How does a small protein get a grip on a surface that is mostly charged and polar? This site, on a TraR/DksA family transcriptional regulator from Actinomycetes, mixes arginines, glutamates and glutamines with scattered hydrophobic side chains. A partner has to compete with water for the polar groups while covering the greasy ones.

The target sequence: MTTLSPAPTTASPDRAPSRVLLETQRADCARQRELALAETATSMPDPVTVNRAASLLRTIGEIDAALERIAAGTYGTCVHCGSAVPAERLEFRPFAAACVSCQQTR

The starting design, a helical minibinder of 76 residues: QGLSKKERRKLKRKARKFLEKHHPRYAKYLSDEDFDDFTEPIEQPILLPGKAPQILAGLSPIERKIAIEVLQMLAQ

Modelled complex:
């Protein structure tokens, strides 16, 4: 973050609450994955724990993509059709990239 | 080892019914894939209850709250 913040309304951080939420969720996922990986490294691997670590990595990737959309000014717009992603969908899954319709048909 | 195919199907049905009944505003905007993704983090606390706080830590505040409610329902 620079010391000079440009006008935020067109390119940036009226999405600051969403950015903070995503960064917090990412940190939690990363910590959870580190703990899961440490468990697999110290004993015979448990398939449930291995699968959880993989799922967390996938979620981290989705969060990173959502943070990129915030930086690009496209957060909240469906990546497939350009429709608005409903606010309730973003509350449940802040990293959601697609509206329900596009997610349903893919 | 995770839930069997039959147990996972039952979990998905119960979780969907719970969301539709108690949280219709969120359920309305979840695809079938989203419901599947919602049940994935719940499977492990069913199998490993002592790890529930760690497993749920990576969810958004709303998803975590609802996941806890579902887990409490399933424990009855």
């Amino acid at each position: 973050m620079t010391t000079l913040s440009p006008a935020p309304t067109t390119a940036s951080p009226d999405r600051a609450p969403s950015r903070v939420l995503l960064e917090t969720q990412r940190a939690d996922c990363a910590r959870q994955r580190e703990l899961a990986l440490a468990e697999t490294a110290t004993s015979m691997p448990d398939p449930v724990t291995v699968n959880r670590a993989a799922s967390l990595l996938r979620t981290i990737g989705e969060i990173d993509a959502a943070l990129e959309r915030i930086a690009a000014g496209t957060y909240g717009t469906c990546v497939h059709c350009g429709s608005a992603v409903p606010a309730e969908r973003l509350e449940f899954r802040p990293f959601a990239a697609a509206c329900v319709s596009c997610q349903q048909t893919r | 080892q995770g839930l069997s195919k039959k147990e996972r199907r039952k979990l998905k049905r119960k979780a969907r019914k719970f969301l539709e009944k108690h949280h219709p505003r969120y359920a309305k905007y979840l695809s079938d894939e989203d419901f599947d993704d919602f049940t994935e983090p719940i499977e492990q606390p069913i199998l490993l209850p002592g790890k529930a706080p760690q497993i749920l830590a990576g969810l958004s505040p709303i998803e975590r709250k609802i996941a806890i409610e579902v887990l409490q329902m399933l424990a009855q």

Every structure and outcome here was computed, and none was measured. Each mutant was built on the best design so far, the current lead, and compared with it.

The first mutant combined Tyr29His, Gln54Asn, Ile55Thr and Arg64Lys. Tyr29 had packed against the target's Pro86, Glu88, Arg89 and Val100, Gln54 and Ile55 had met target Gln32 and Arg52 respectively, and Arg64 had no regular partner. The target was predicted to find this an essentially unchanged partner. His29 gave up only Val100, Asn54 grazed Gln32, and Thr55 made a backbone hydrogen bond with Arg52. These related side chains apparently preserved enough of the fit.

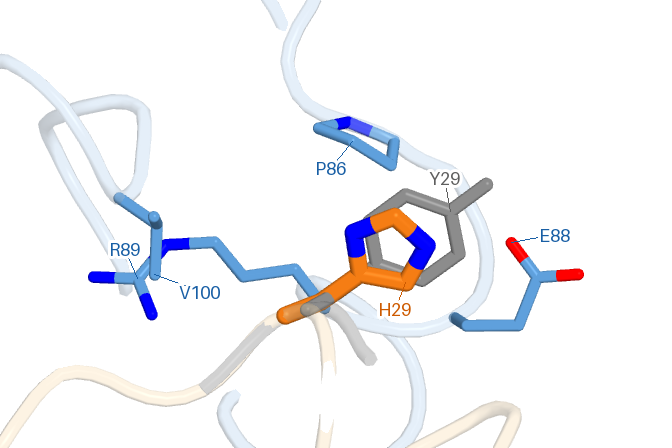
Tyr29His by target Pro86, Glu88, Arg89 and Val100, with the old side chain gray, the new one orange and target residues blue. Dashes in these pictures mark polar contacts in a single prediction; the description keeps to bonds found in a majority of the models.

Arg25Lys changed a residue in the binder's second helix that had brushed target Glu88 and Glu91. In terms of predicted binding, it was neither a gain nor a loss. The lysine rested against Glu88, keeping a positive charge beside the acidic pair.

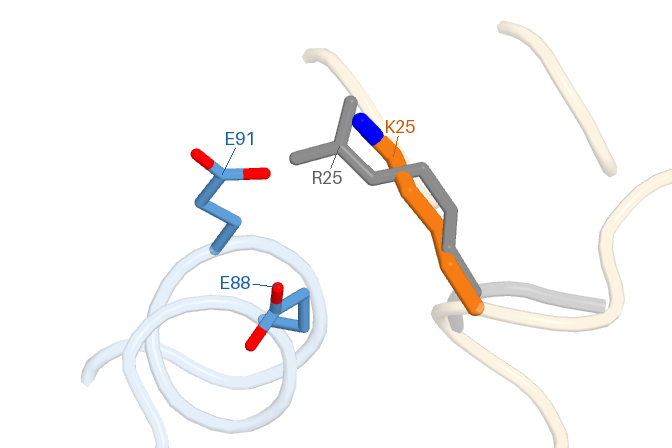
Arg25Lys beside target Glu88 and Glu91.

Gly58Ser added a side chain in the fourth helix, where the glycine had made a backbone hydrogen bond with target Gln25. Introducing it raised predicted binding, and this mutant became the current lead. Serine kept that bond and reached target Cys29, while binder Ile62 settled against target Phe92. The extra packing probably outweighed the polar contacts that lapsed at binder Glu40 and Gln54.

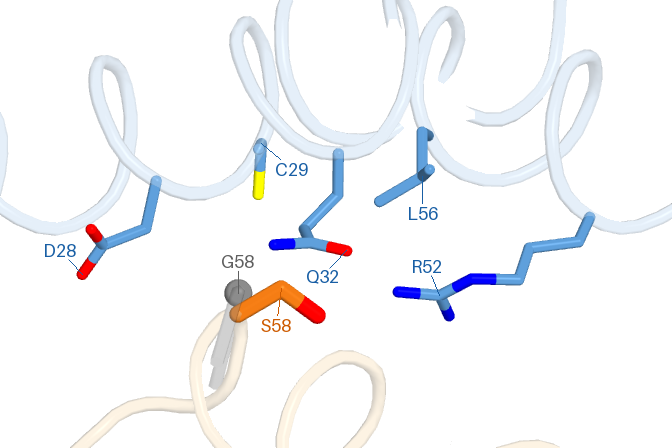
Gly58Ser among target Asp28, Cys29, Gln32, Arg52 and Leu56.

Gly2Leu altered the binder's N-terminal loop, at a position with no lasting target contact. As a result, predicted affinity was lost. The leucine found no partner either, yet binder Tyr26 let go of target Glu88 and Glu91 as other contacts formed. The contacts did not explain how the edit acted from a distance.

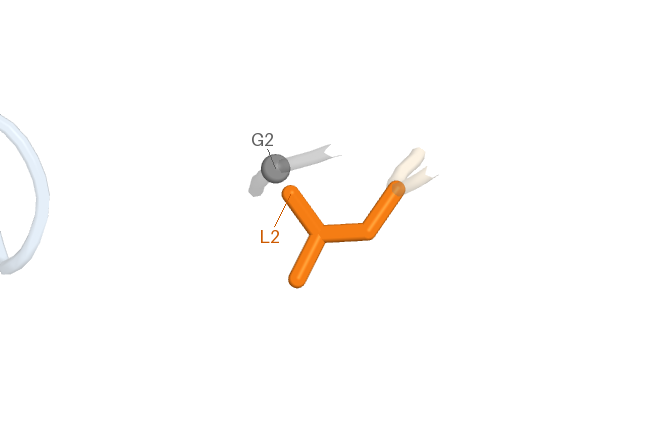
Gly2Leu, with no target residue close enough to draw.

Arg25Trp, Lys28Glu, Glu33Ala and Phe38Asn came together. In the current lead, Arg25 formed a salt bridge with target Glu91, Glu33 hydrogen-bonded to target Gln103, Phe38 lay against target Phe92, and Lys28 was unengaged. Under these edits, the modelled interface became far weaker, and the binder could not be placed reliably. Losing a charge pair, a hydrogen bond and an aromatic contact at once may have been too much.

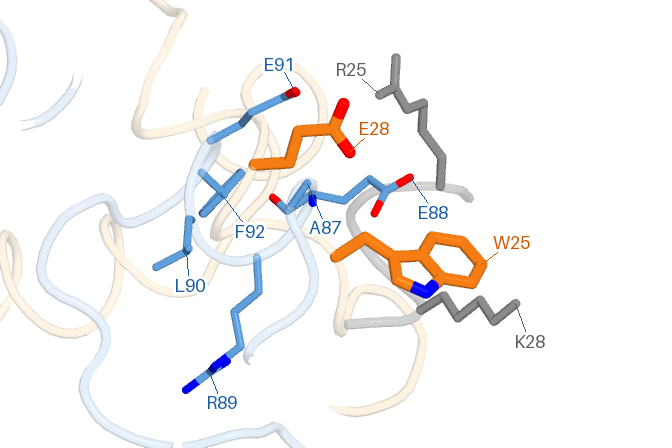
Arg25Trp and Lys28Glu, overlaid on the earlier pose, near target Glu88, Glu91 and Phe92.

The next mutant carried Leu30Asp, Gln44Leu, Leu47Ile and Glu63Ala. Leu30 and Glu63 had flanked target Phe92, with Glu63 also pairing with target Arg93, while Gln44 had hydrogen-bonded to target Arg52 and Leu47 had touched target Val48. The target was predicted to find this a far looser partner, with no dependable binding arrangement. Putting a carboxylate against the Phe92 ring was one plausible cause among several.

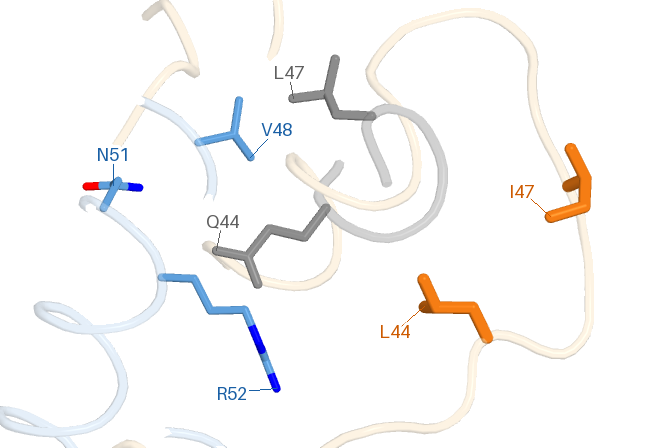
Leu47Ile and Gln44Leu, overlaid on the earlier pose, near target Val48, Asn51 and Arg52.

Asp34Glu lengthened an acid in the third helix that had paired with target Arg89 and leaned on target Arg93. For predicted binding, it was about level with the current lead. The glutamate bridged both arginines, but binder Glu63 lost its bridge to Arg93 and binder Glu33 its bond to target Gln103. The longer reach seemed merely to redistribute the interactions.

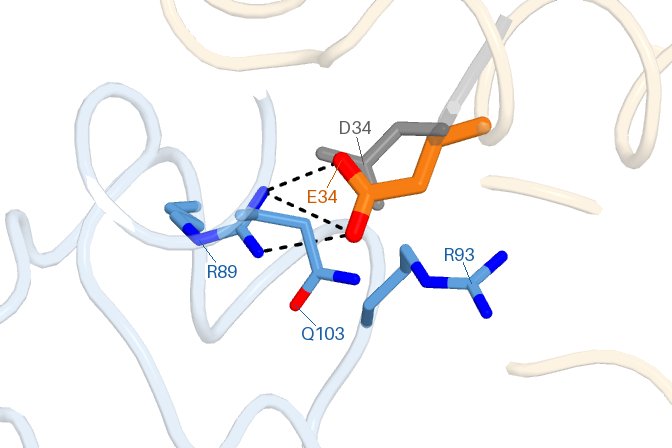
Asp34Glu with target Arg89, Arg93 and Gln103.

Gln1Arg, Tyr26Phe, Glu33Lys and Glu63Leu were tried as a set. Gln1 had touched target Pro47, and Tyr26 had covered target Glu88, Glu91 and Phe92, hydrogen-bonding to Glu91. Glu33 and Glu63 had engaged target Gln103 and Arg93 respectively. Introducing the set sharply lowered predicted binding. Phe26 lacked the hydrogen bond, Leu63 lacked the salt bridge, and Lys33 put a positive charge near Arg93. Binder Phe38 and Ile66 also left Phe92. Any of these could have contributed.

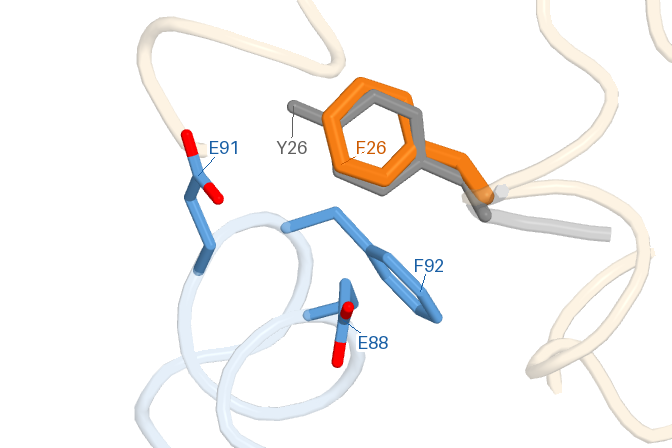
Tyr26Phe against target Glu88, Glu91 and Phe92.

Tyr26Arg, on its own, replaced the ring that lay across target Glu88, Glu91 and Phe92. Much of the predicted affinity was lost, and no trustworthy pose emerged. Although arginine complements glutamate in charge, this spot likely needed tyrosine's flat ring and hydroxyl together.

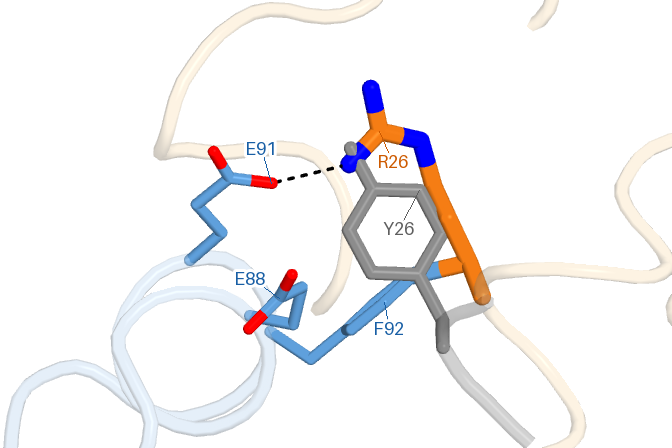
Tyr26Arg with target Glu88, Glu91 and Phe92.

Another mutant joined Gln1Met, Arg25Tyr, Ile55Gln and Ala57Thr. The original residues had, in order, touched the target's Pro47, paired with Glu91, packed against Arg52 and skimmed Asp28. The modelled interface became much weaker. Thr57 gained hydrogen bonds to target Arg31 and Gln32, but Met1 lost touch, Tyr25 had no salt bridge, and Gln55 traded packing for a backbone hydrogen bond. The new bonds apparently could not cover the losses.

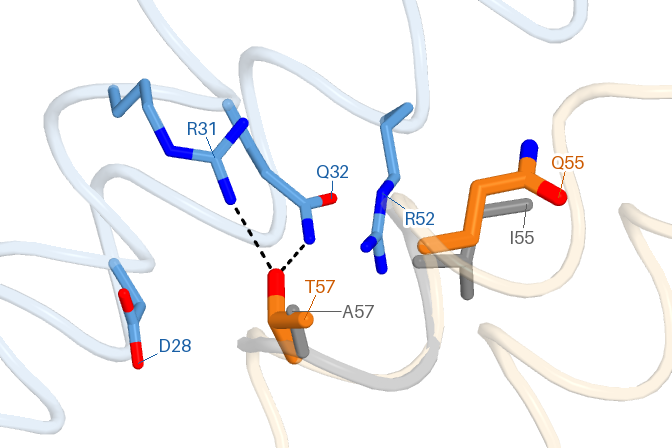
Ala57Thr and Ile55Gln near target Asp28, Arg31, Gln32 and Arg52.

Ser31Gly removed a small side chain from the loop between the binder's second and third helices, where it had nestled against target Gln103 and Gln104. The target was predicted to find this mutant a much looser partner. The binder shifted, Gly31 scarcely reached Gln104, and hydrogen bonds from binder Asp32 and Gln44 disappeared. Glycine may have loosened a loop that helped seat the third helix.

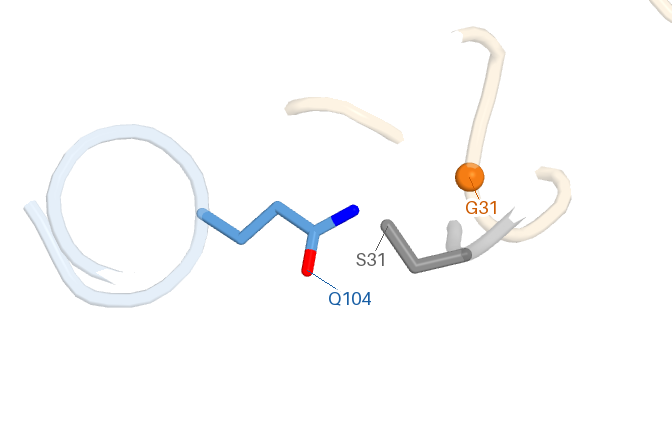
Ser31Gly by target Gln104, with the old binder overlaid on the new pose.

Leu19Met changed a first-helix residue that rested on target Phe92. In predicted binding, it was neither a step forward nor a step back. Methionine, similarly hydrophobic, kept the contact, though binder Tyr26 slipped off Phe92.

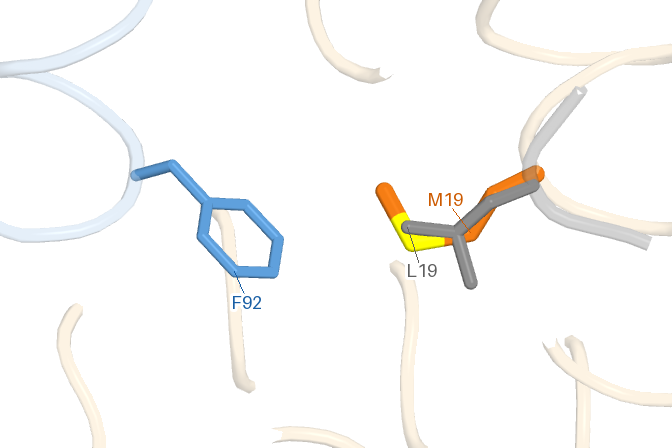
Leu19Met next to target Phe92.

Gln1Met returned alongside Leu30Ser, Gln44Trp and Ala57Lys. The replaced residues had contacted the target's Pro47, Phe92, Arg52 and, faintly, Asp28. Introducing these edits greatly lowered predicted binding and left the binder's placement uncertain. A polar residue at binder position 30 may again have uncovered Phe92, though the bulky tryptophan was also a suspect.

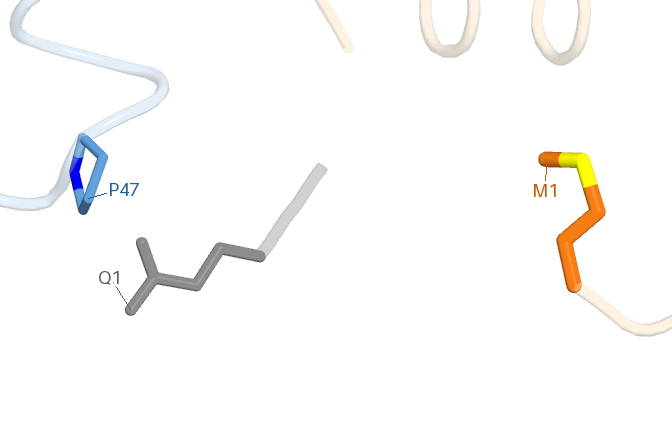
Gln1Met, overlaid on the earlier pose, near target Pro47.

Gln54Glu put a charge on a fourth-helix residue that lay against target Gln32. Predicted affinity was neither gained nor lost. Glutamate kept the packing and added a backbone hydrogen bond, while binder Tyr26 and Ile62 drew back from target Phe92. With a neutral neighbour, the new charge probably had little to offer.

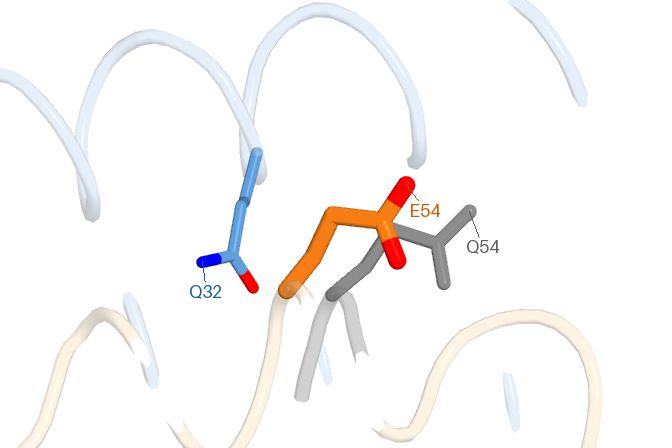
Gln54Glu beside target Gln32.

Leu19Val shortened the first-helix side chain that touched target Phe92. Under this edit, the modelled interface became neither stronger nor weaker. Valine fell short of the ring, suggesting that this particular contact was dispensable.

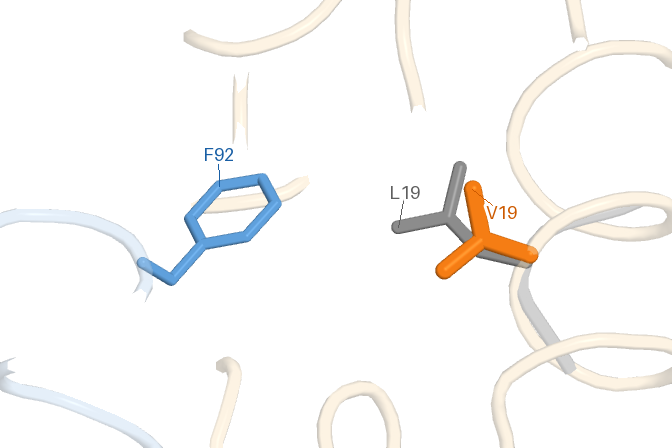
Leu19Val and target Phe92.

Glu33Tyr replaced the acid that had hydrogen-bonded to target Gln103. The target was predicted to find this a far looser partner, and no convincing pose was found. That bond had vanished harmlessly with Asp34Glu, so the negative charge near target Arg93 may have mattered more. That would also fit the mutants containing alanine or lysine here.

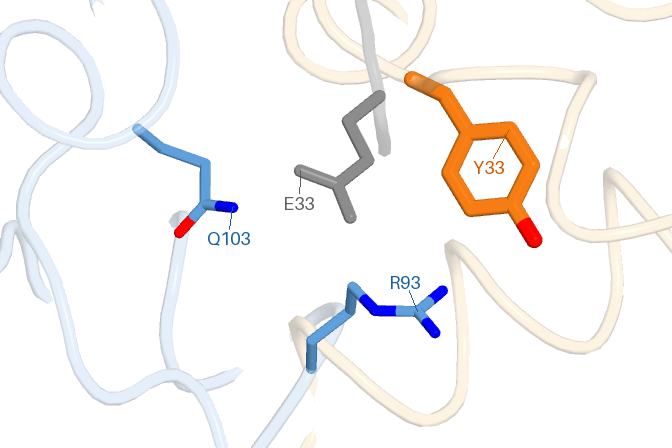
Glu33Tyr, overlaid on the earlier pose, near target Arg93 and Gln103.

Ile55Glu placed an acid where isoleucine had packed against target Arg52. In terms of predicted binding, it was a large step backward. Glutamate did form a salt bridge with Arg52, but binder Gln44 lost its hydrogen bond to that arginine, and binder Asp32 its bond to target Gln104. Threonine had been tolerated here and glutamine had appeared in a much weaker mutant, hinting that a compact, branched shape suited the spot.

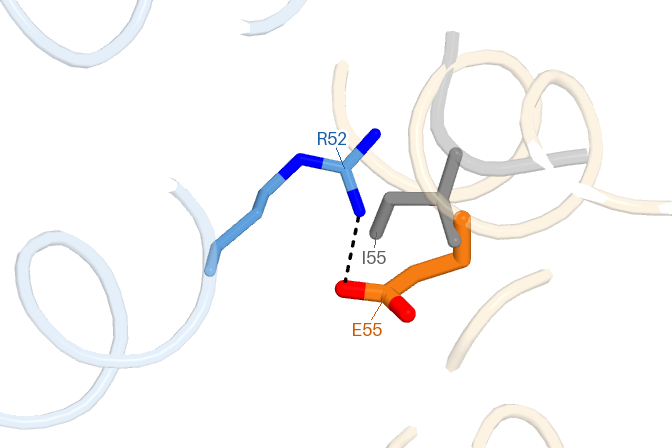
Ile55Glu against target Arg52.

Ser4Thr, Leu19Met, Pro41Thr and Gln44His were made together. Ser4 and Pro41 had no persistent target contacts, Leu19 touched target Phe92, and Gln44 packed against and hydrogen-bonded to target Arg52. Introducing them raised predicted binding, making this the current lead. Thr41 hydrogen-bonded to target Arg93, His44 bonded to target Asn51 while still resting on Arg52, and binder Glu40 regained a salt bridge with target Arg58. Thr4 made no steady contact and Leu19Met alone had been neutral, so the third-helix edits were the likelier contributors, though neither was tested singly.

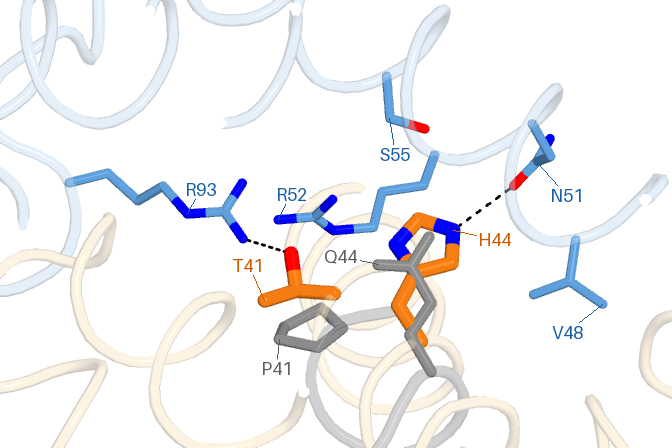
Gln44His and Pro41Thr with target Val48, Asn51, Arg52, Ser55 and Arg93.

That mutant was the best overall, carrying Gly58Ser, Ser4Thr, Leu19Met, Pro41Thr and Gln44His. It was predicted to bind better than the start, with a confidently modelled interface.

Its sequence: QGLTKKERRKLKRKARKFMEKHHPRYAKYLSDEDFDDFTETIEHPILLPGKAPQILASLSPIERKIAIEVLQMLAQ

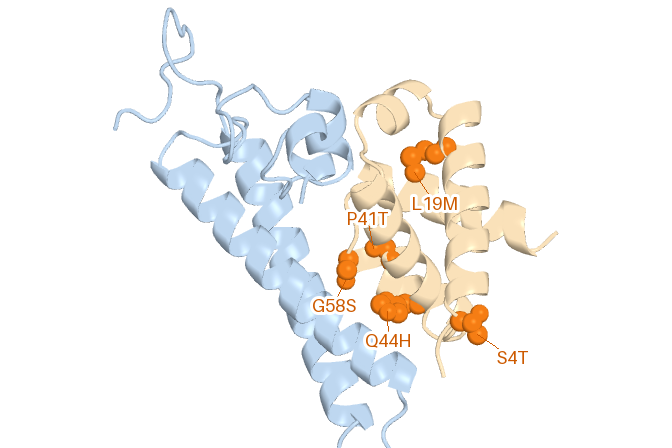
The final complex, with the target pale blue, the binder pale orange and side chains that differ from the start as orange spheres.

The predictions favored a hydrophobic collar around target Phe92, supplied by binder Leu30, Phe38, Ile62 and Ile66, with latitude at position 19. Around it, they favored tyrosine at binder position 26 and a positive residue at 25, facing target Glu88 and Glu91. Acids at binder positions 33, 34, 40 and 63 suited the arginine-rich surface. The best design also had serines at 31 and 58, a branched side chain at 55, and hydrogen-bonding residues at 41 and 44.

The edits to avoid, by these predictions, were those that replaced Tyr26 or Glu33, put glycine at 31 or leucine at 2, or, less certainly, made the collar polar. Opposite charge alone was a poor guide: both Tyr26Arg and Ile55Glu offered it, and both sharply lowered predicted binding.